Side-chain changes in a nanobody against a DUF7674 protein

The nanobody covered a mostly helical, largely acidic surface on a DUF7674 domain-containing protein from Planctomycetia, along with neighbouring loops. All structures and binding changes described here were predicted by computation, and none was observed experimentally.

Target sequence: MTQDSEDYKTPPEGVAFVEDLVERFDDLRTIFQEHVADNDEILPHLFMGDVTRYVLSGGSQRQELVRHLNDALRTGEEYIENLIAVSFVENLESEEELERALRDAQADALREEWRRQRL

Starting nanobody: QVQLQESGGGLVQAGGSLRLSCTTSGLRFDIVALSWFRQAPGEEREFVGAISLDDGSTDYADSVKGRFTISRDNAKNTFYLQMNSLKTEDTAVYYCAAAYEGTKGNPRNYKYWGQGTQVTVSS

Numbering is sequential along each chain, not by an antibody scheme. At the start, the binder's CDR1 met target Tyr8, Glu78 and Asn82, and CDR2 also touched Tyr8. CDR3 reached target Asp7 and Tyr8, the stretch from Leu43 to Leu46, and the helix bearing Val86, Glu90 and Asn91. Every change below was made in the binder, and each variant was compared with the incumbent, the best design up to that point.

1. The predicted binding call for Y100T+T103L was a loss. In CDR3, Tyr100 had rested against target His45 and Val86, whereas threonine reached only His45. Leu103 could not keep the threonine's hydrogen bond to target Asp7. The binder shifted, its Lys104 pairing with target Glu41 and its Arg28 letting go of target Asn82. Either change could have been responsible.

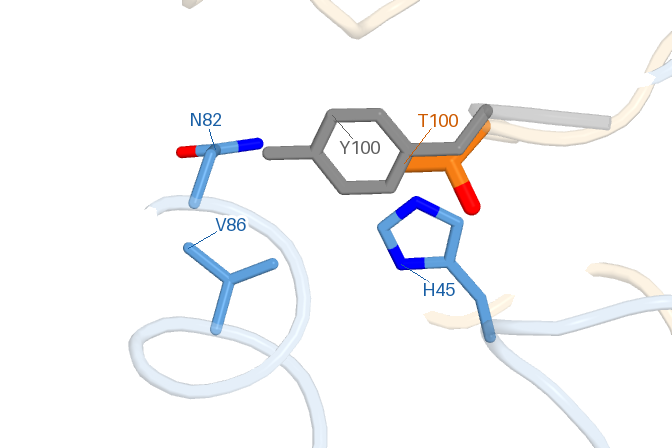
Y100T beside target His45, Asn82 and Val86, with the old side chain gray, the new one orange and target residues blue. The close-ups each come from a single predicted structure, whose polar contacts are dashed; the text follows the consensus of the predictions, so the two can differ.

2. Introducing S52R+Y100H improved predicted binding, and this variant became the incumbent. His100 kept the tyrosine's contacts with target His45 and Val86 using a smaller ring. In CDR2, Ser52 had lain against target Tyr8, while arginine only grazed Glu6, Asp7 and Tyr8. Positive charge may have suited that acidic loop, but the pose also moved, and neither change could be credited alone.

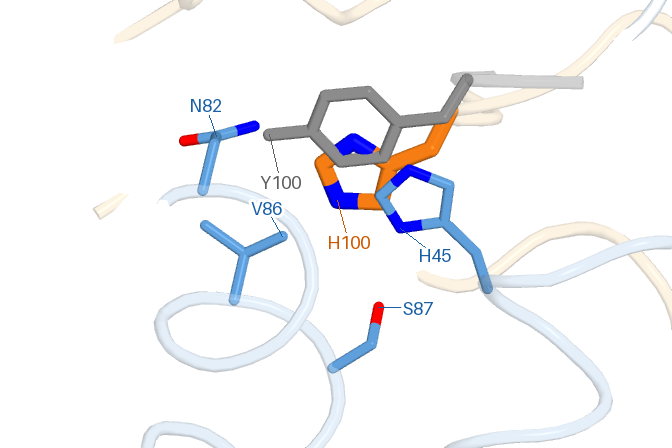
Y100H with target His45, Asn82, Val86 and Ser87.

3. With R28E+D55A, the binder was predicted to perform like the incumbent, which stayed. Glu28 in CDR1 gave up the arginine's hydrogen bond to target Asn82, and position 55 in CDR2 made no lasting contact as either aspartate or alanine. Binder Arg52 settled against target Asp7. The Arg28 bond seemed dispensable, unless its loss was offset.

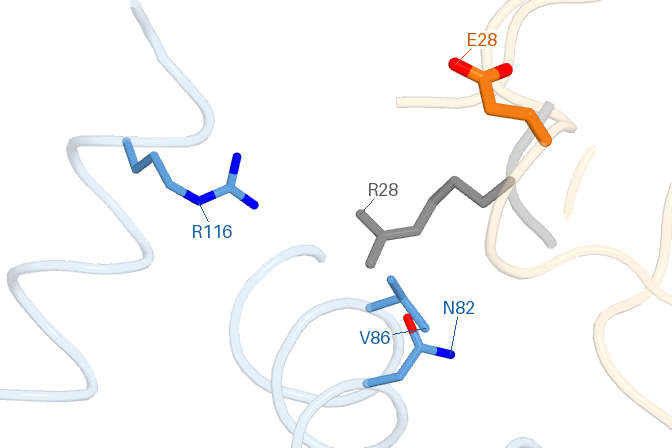
R28E near target Asn82, Val86 and Arg116.

4. For D30K+Y112F, the computed call was a large loss. Asp30 in CDR1 had hydrogen-bonded to target Asn82, and Tyr112 in CDR3 to target Glu90. Lysine reversed the charge at the former site, and phenylalanine removed the hydroxyl at the latter. The variant could not be placed reliably on the target, so there were no new contacts to show which mattered more.

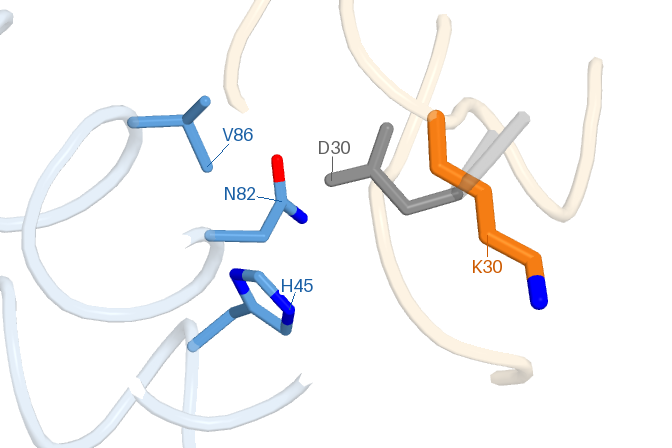
D30K near target His45, Asn82 and Val86.

5. H100I+E101L severely impaired predicted binding, again leaving the binder's placement uncertain. Besides replacing the ring against target His45 and Val86, it removed Glu101, which had nestled among target Tyr8, Leu43 and His45 and hydrogen-bonded to the backbone of His45 and Leu46. A carboxylate can accept bonds from backbone amides and leucine's side chain cannot, a plausible cause, though Ile100 may have contributed.

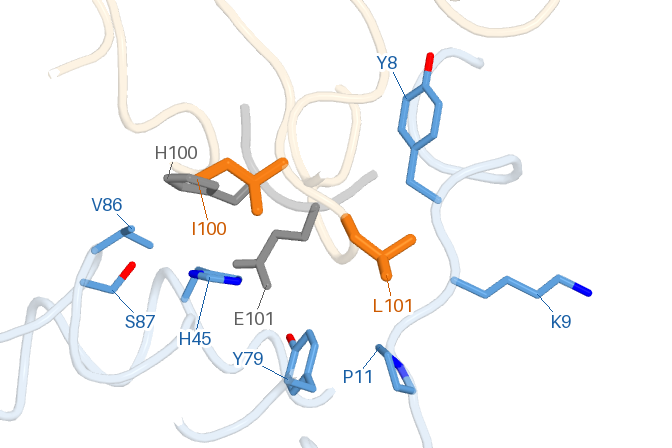
H100I+E101L among target Tyr8, His45, Val86 and Ser87.

6. The T58S+K111H variant underperformed the incumbent in the prediction. Lys111 in CDR3 had formed a salt bridge with target Glu90 and hydrogen bonds to Asn91 and the Val86 backbone. Histidine, shorter and mostly uncharged, instead leaned on target His45 and bonded to Ser87. Position 58 in CDR2 went from no contact to brushing target Asp4, so the lost lysine network looked the likelier cause.

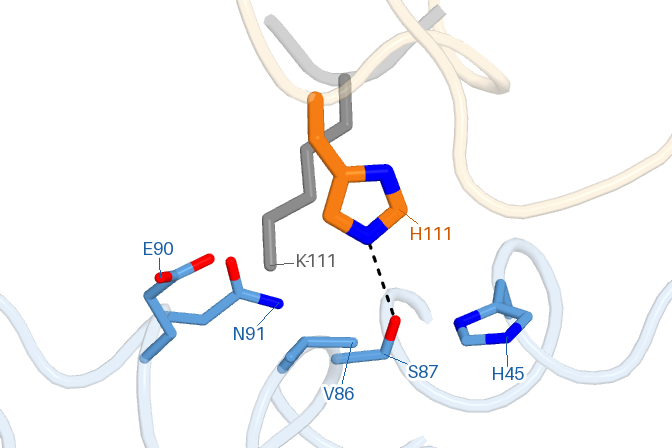
K111H with target His45, Val86, Ser87, Glu90 and Asn91.

7. G102D+K104R came out as a predicted loss. In CDR3, Gly102 had skimmed target Asp4 and Tyr8, and aspartate lay more fully against Tyr8. Arg104 lost the lysine's faint contact with target Asp4. These contacts did not explain the result, although an added carboxylate may have been unwelcome near so acidic a surface.

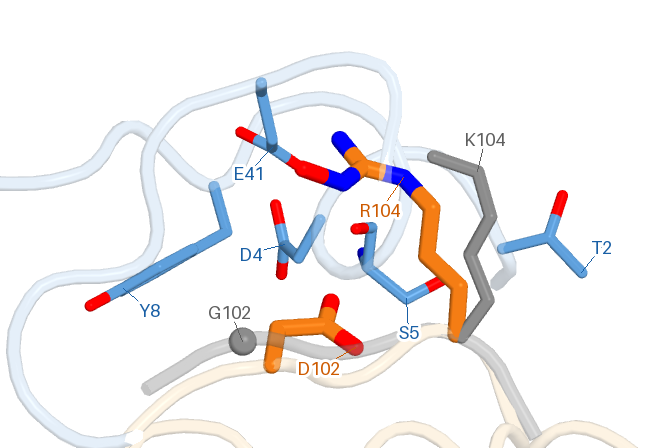
G102D+K104R near target Asp4, Tyr8 and Glu41.

8. Introducing G102L+T103H had no clear effect on predicted binding, and neither change was kept. Leu102 lay against target Tyr8, while binder Glu101 lost its own contact with that ring. Thr103 had only grazed the target, but histidine fitted against target Asn39, Glu41 and Leu43, bonding to Glu41 and the Asn39 backbone. The richer interface brought no net gain.

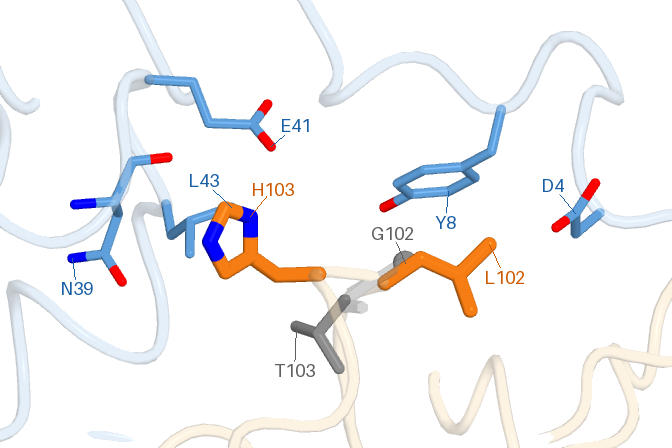
G102L+T103H with target Tyr8, Asn39, Glu41 and Leu43.

9. With S57R+N109I, the binder was predicted to outperform the incumbent, and it took its place. Ser57 in CDR2 had just reached target Glu6, whereas arginine lay along Asp7 and formed a salt bridge with it. Ile109 in CDR3 remained in light contact with target Leu43 and Leu46, a reasonable setting for a hydrophobic group, while the asparagine's touch on Asn39 disappeared. Binder Asn106 gained a hydrogen bond to target Asn39. Both changes were chemically plausible contributors.

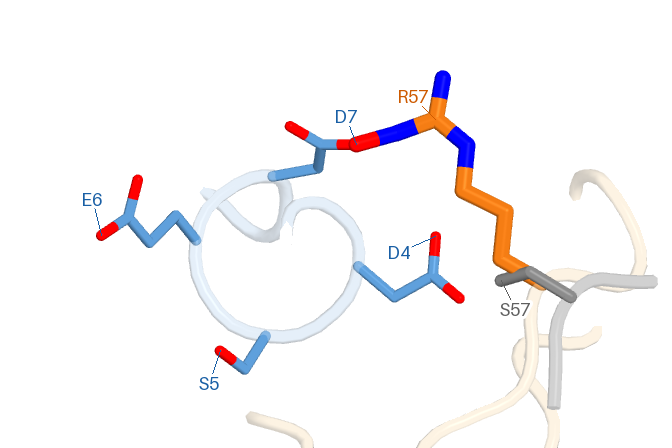
S57R beside target Asp4, Ser5, Glu6 and Asp7.

10. The modelled call for D59S+K111T was a loss. Ser59 in CDR2 brushed target Gln3 and Asp4, where aspartate had made no stable contact. Thr111 scarcely reached target Glu90, and the lysine's salt bridge and its bonds to Val86 and Asn91 were gone. As with histidine, the inference was that this site preferred a long, positively charged side chain.

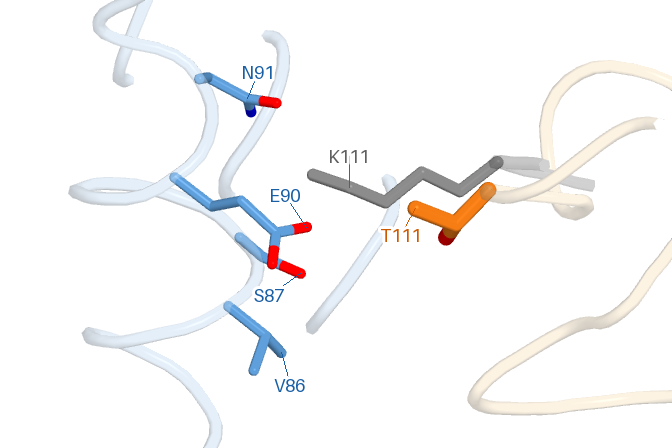
K111T with target Val86, Ser87, Glu90 and Asn91.

11. R108M+Y112K sharply impaired predicted binding. Arg108 in CDR3 had formed a salt bridge with target Asp38, whereas neutral methionine only grazed target Asp4 and Tyr8. Lys112 replaced the tyrosine's hydrogen bond to target Glu90 with a salt bridge. The pose shifted, bringing CDR1 against target Glu78, Tyr79 and Asn82, while binder Glu101, Asn106 and Lys111 lost contacts with target Pro44, Asn39 and Val86, respectively. Losing the Asp38 pairing may have loosened CDR3, but neither change was tested alone.

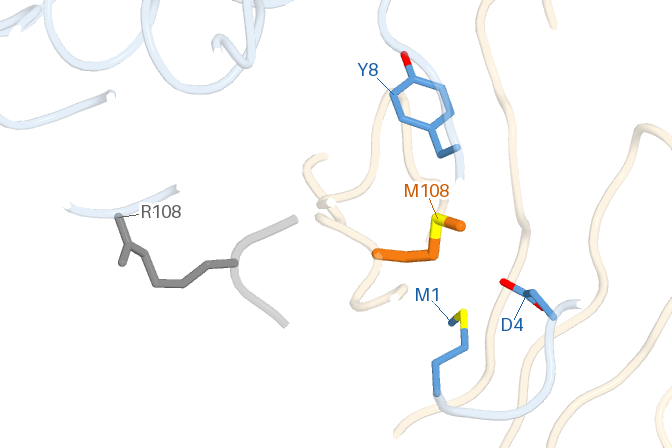
R108M near target Met1, Asp4 and Tyr8, with the old binder laid onto the new pose.

12. The H100P+Y112R variant was predicted to match the incumbent and was not adopted. Pro100 held target His45 but lost Val86, so a ring spanning both was apparently not essential. Arg112 exchanged the tyrosine's hydrogen bond for a salt bridge to target Glu90. Binder Arg28 also paired with Glu90 and bonded to the target's Gln117 backbone, while binder Lys111 lost its bridge and CDR1's bonding to target Asn82 was reduced. Gains and losses seemed to cancel.

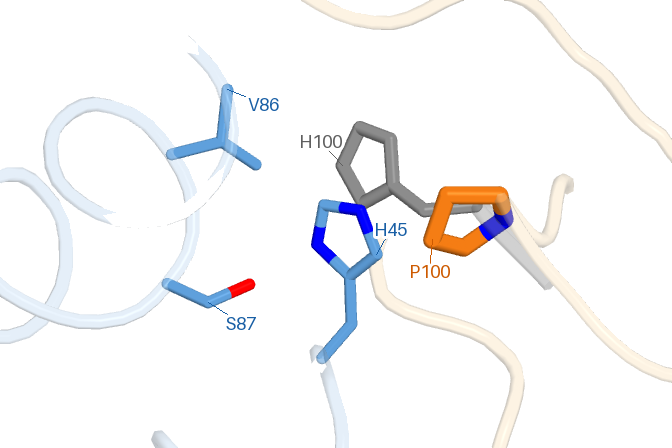
H100P beside target His45, Val86 and Ser87.

13. For K104P+P107E, the predicted call was a gain, making this the incumbent. Pro104 gave up the salt bridge that lysine had by then formed with target Glu41, and position 107 had no persistent contact before or after. Binder Arg108 switched from a salt bridge with target Asp38 to a bond with its backbone. The contacts offered no clear explanation, though moving the proline may have favored a better CDR3 conformation.

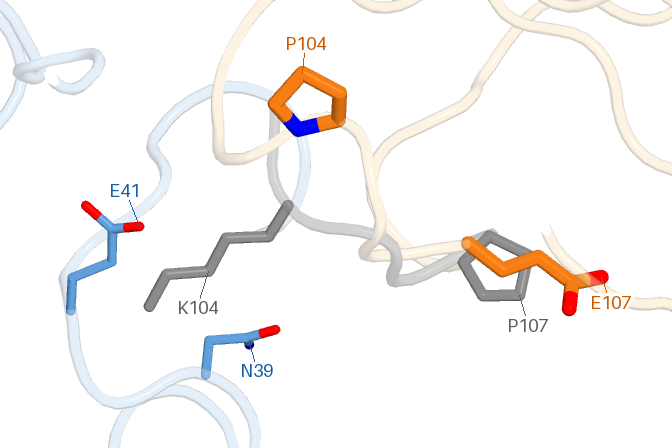
K104P+P107E near target Asn39 and Glu41.

14. Introducing E101I+G102D greatly impaired predicted binding, and no dependable pose emerged. Glu101 had sat among target Tyr8, Leu43, Pro44 and His45, with Gly102 lightly touching Tyr8, Glu41 and Leu43. Like leucine before it, isoleucine had no side-chain group to bond to the target's His45 and Leu46 backbone. Asp102 had also appeared in an earlier loss and may have shared the blame.

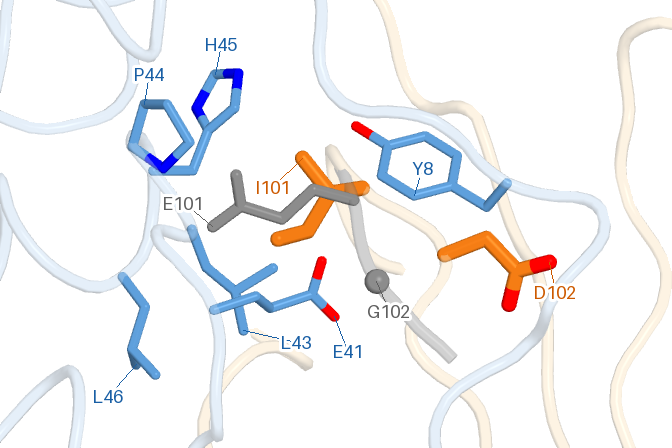
E101I+G102D among target Tyr8, Glu41, Leu43, Pro44, His45 and Leu46.

15. With A33I+P104S, the binder was predicted to perform about as well as the incumbent, which was retained. Neither position 33 in CDR1 nor position 104 held the target before or after. Binder Arg52 took over from Val32 against target Tyr8 and lost its bond to the Glu6 backbone. Proline at 104 therefore did not appear indispensable.

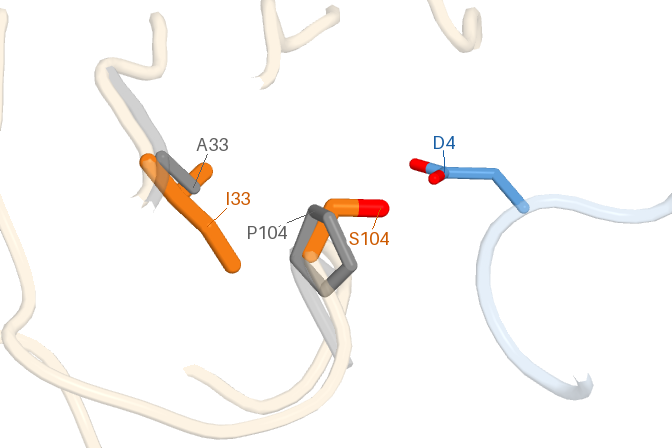
A33I+P104S with target Asp4.

16. The computed call for T103P+P104S was a loss. Pro103 dropped the threonine's slight contact with target Glu41, and position 104 stayed clear of the target. Binder Arg108 left target Asp38 for Leu46 and Asp50, binder Glu101 lost target Pro44, and binder Arg52 met target Asp7. Since Ser104 had been tolerated in the previous variant, suspicion fell on Pro103, which may have bent the loop unfavorably.

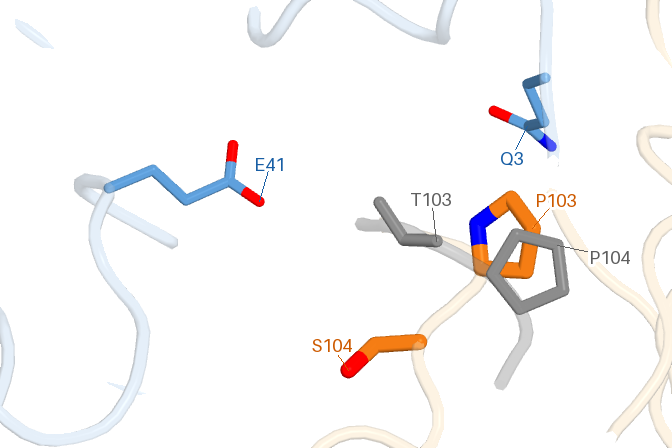
T103P+P104S near target Gln3 and Glu41.

The best design came from variant 13 and carried S52R+S57R+Y100H+K104P+P107E+N109I. It was predicted to bind far better than the starting nanobody, with a confidently modelled interface.

Final nanobody: QVQLQESGGGLVQAGGSLRLSCTTSGLRFDIVALSWFRQAPGEEREFVGAIRLDDGRTDYADSVKGRFTISRDNAKNTFYLQMNSLKTEDTAVYYCAAAHEGTPGNERIYKYWGQGTQVTVSS

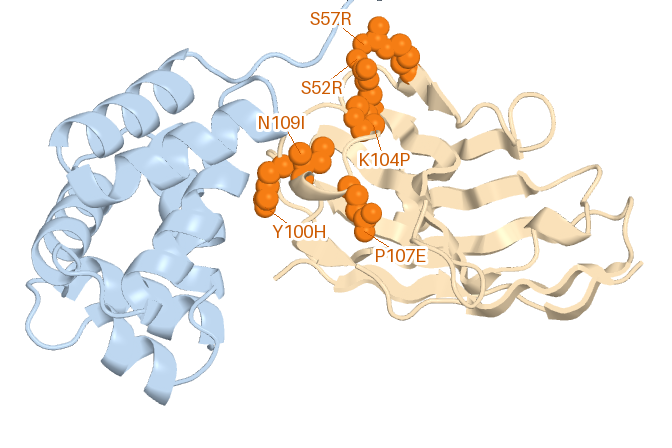
The whole final complex, with the target pale blue, the binder pale orange and side chains that differ from the start as orange spheres.

The predictions favored a binder held mainly by CDR3, with Glu101 bonding to the target's His45 and Leu46 backbone, Lys111 engaging target Val86, Glu90 and Asn91, and Arg108 at target Asp38. Beside them, they favored histidine at 100 against target His45 and a hydrogen-bond donor at 112 facing target Glu90. Proline and arginine were tolerated together at those positions, though lysine at 112 appeared in a large loss. The preferred design also kept Asp30 at target Asn82, placed Arg52 and Arg57 by the target's acidic loop, where both finally bonded to the Glu6 backbone, and had Ile109 in CDR3.

Because changes came in pairs, these assignments remained inferences. The predictions argued most consistently against aliphatic residues at 101, shorter neutral residues at 111 and aspartate at 102, and more tentatively against proline at 103. Added contacts alone did not ensure a predicted gain, and every improved variant had left Glu101 and Lys111 in place.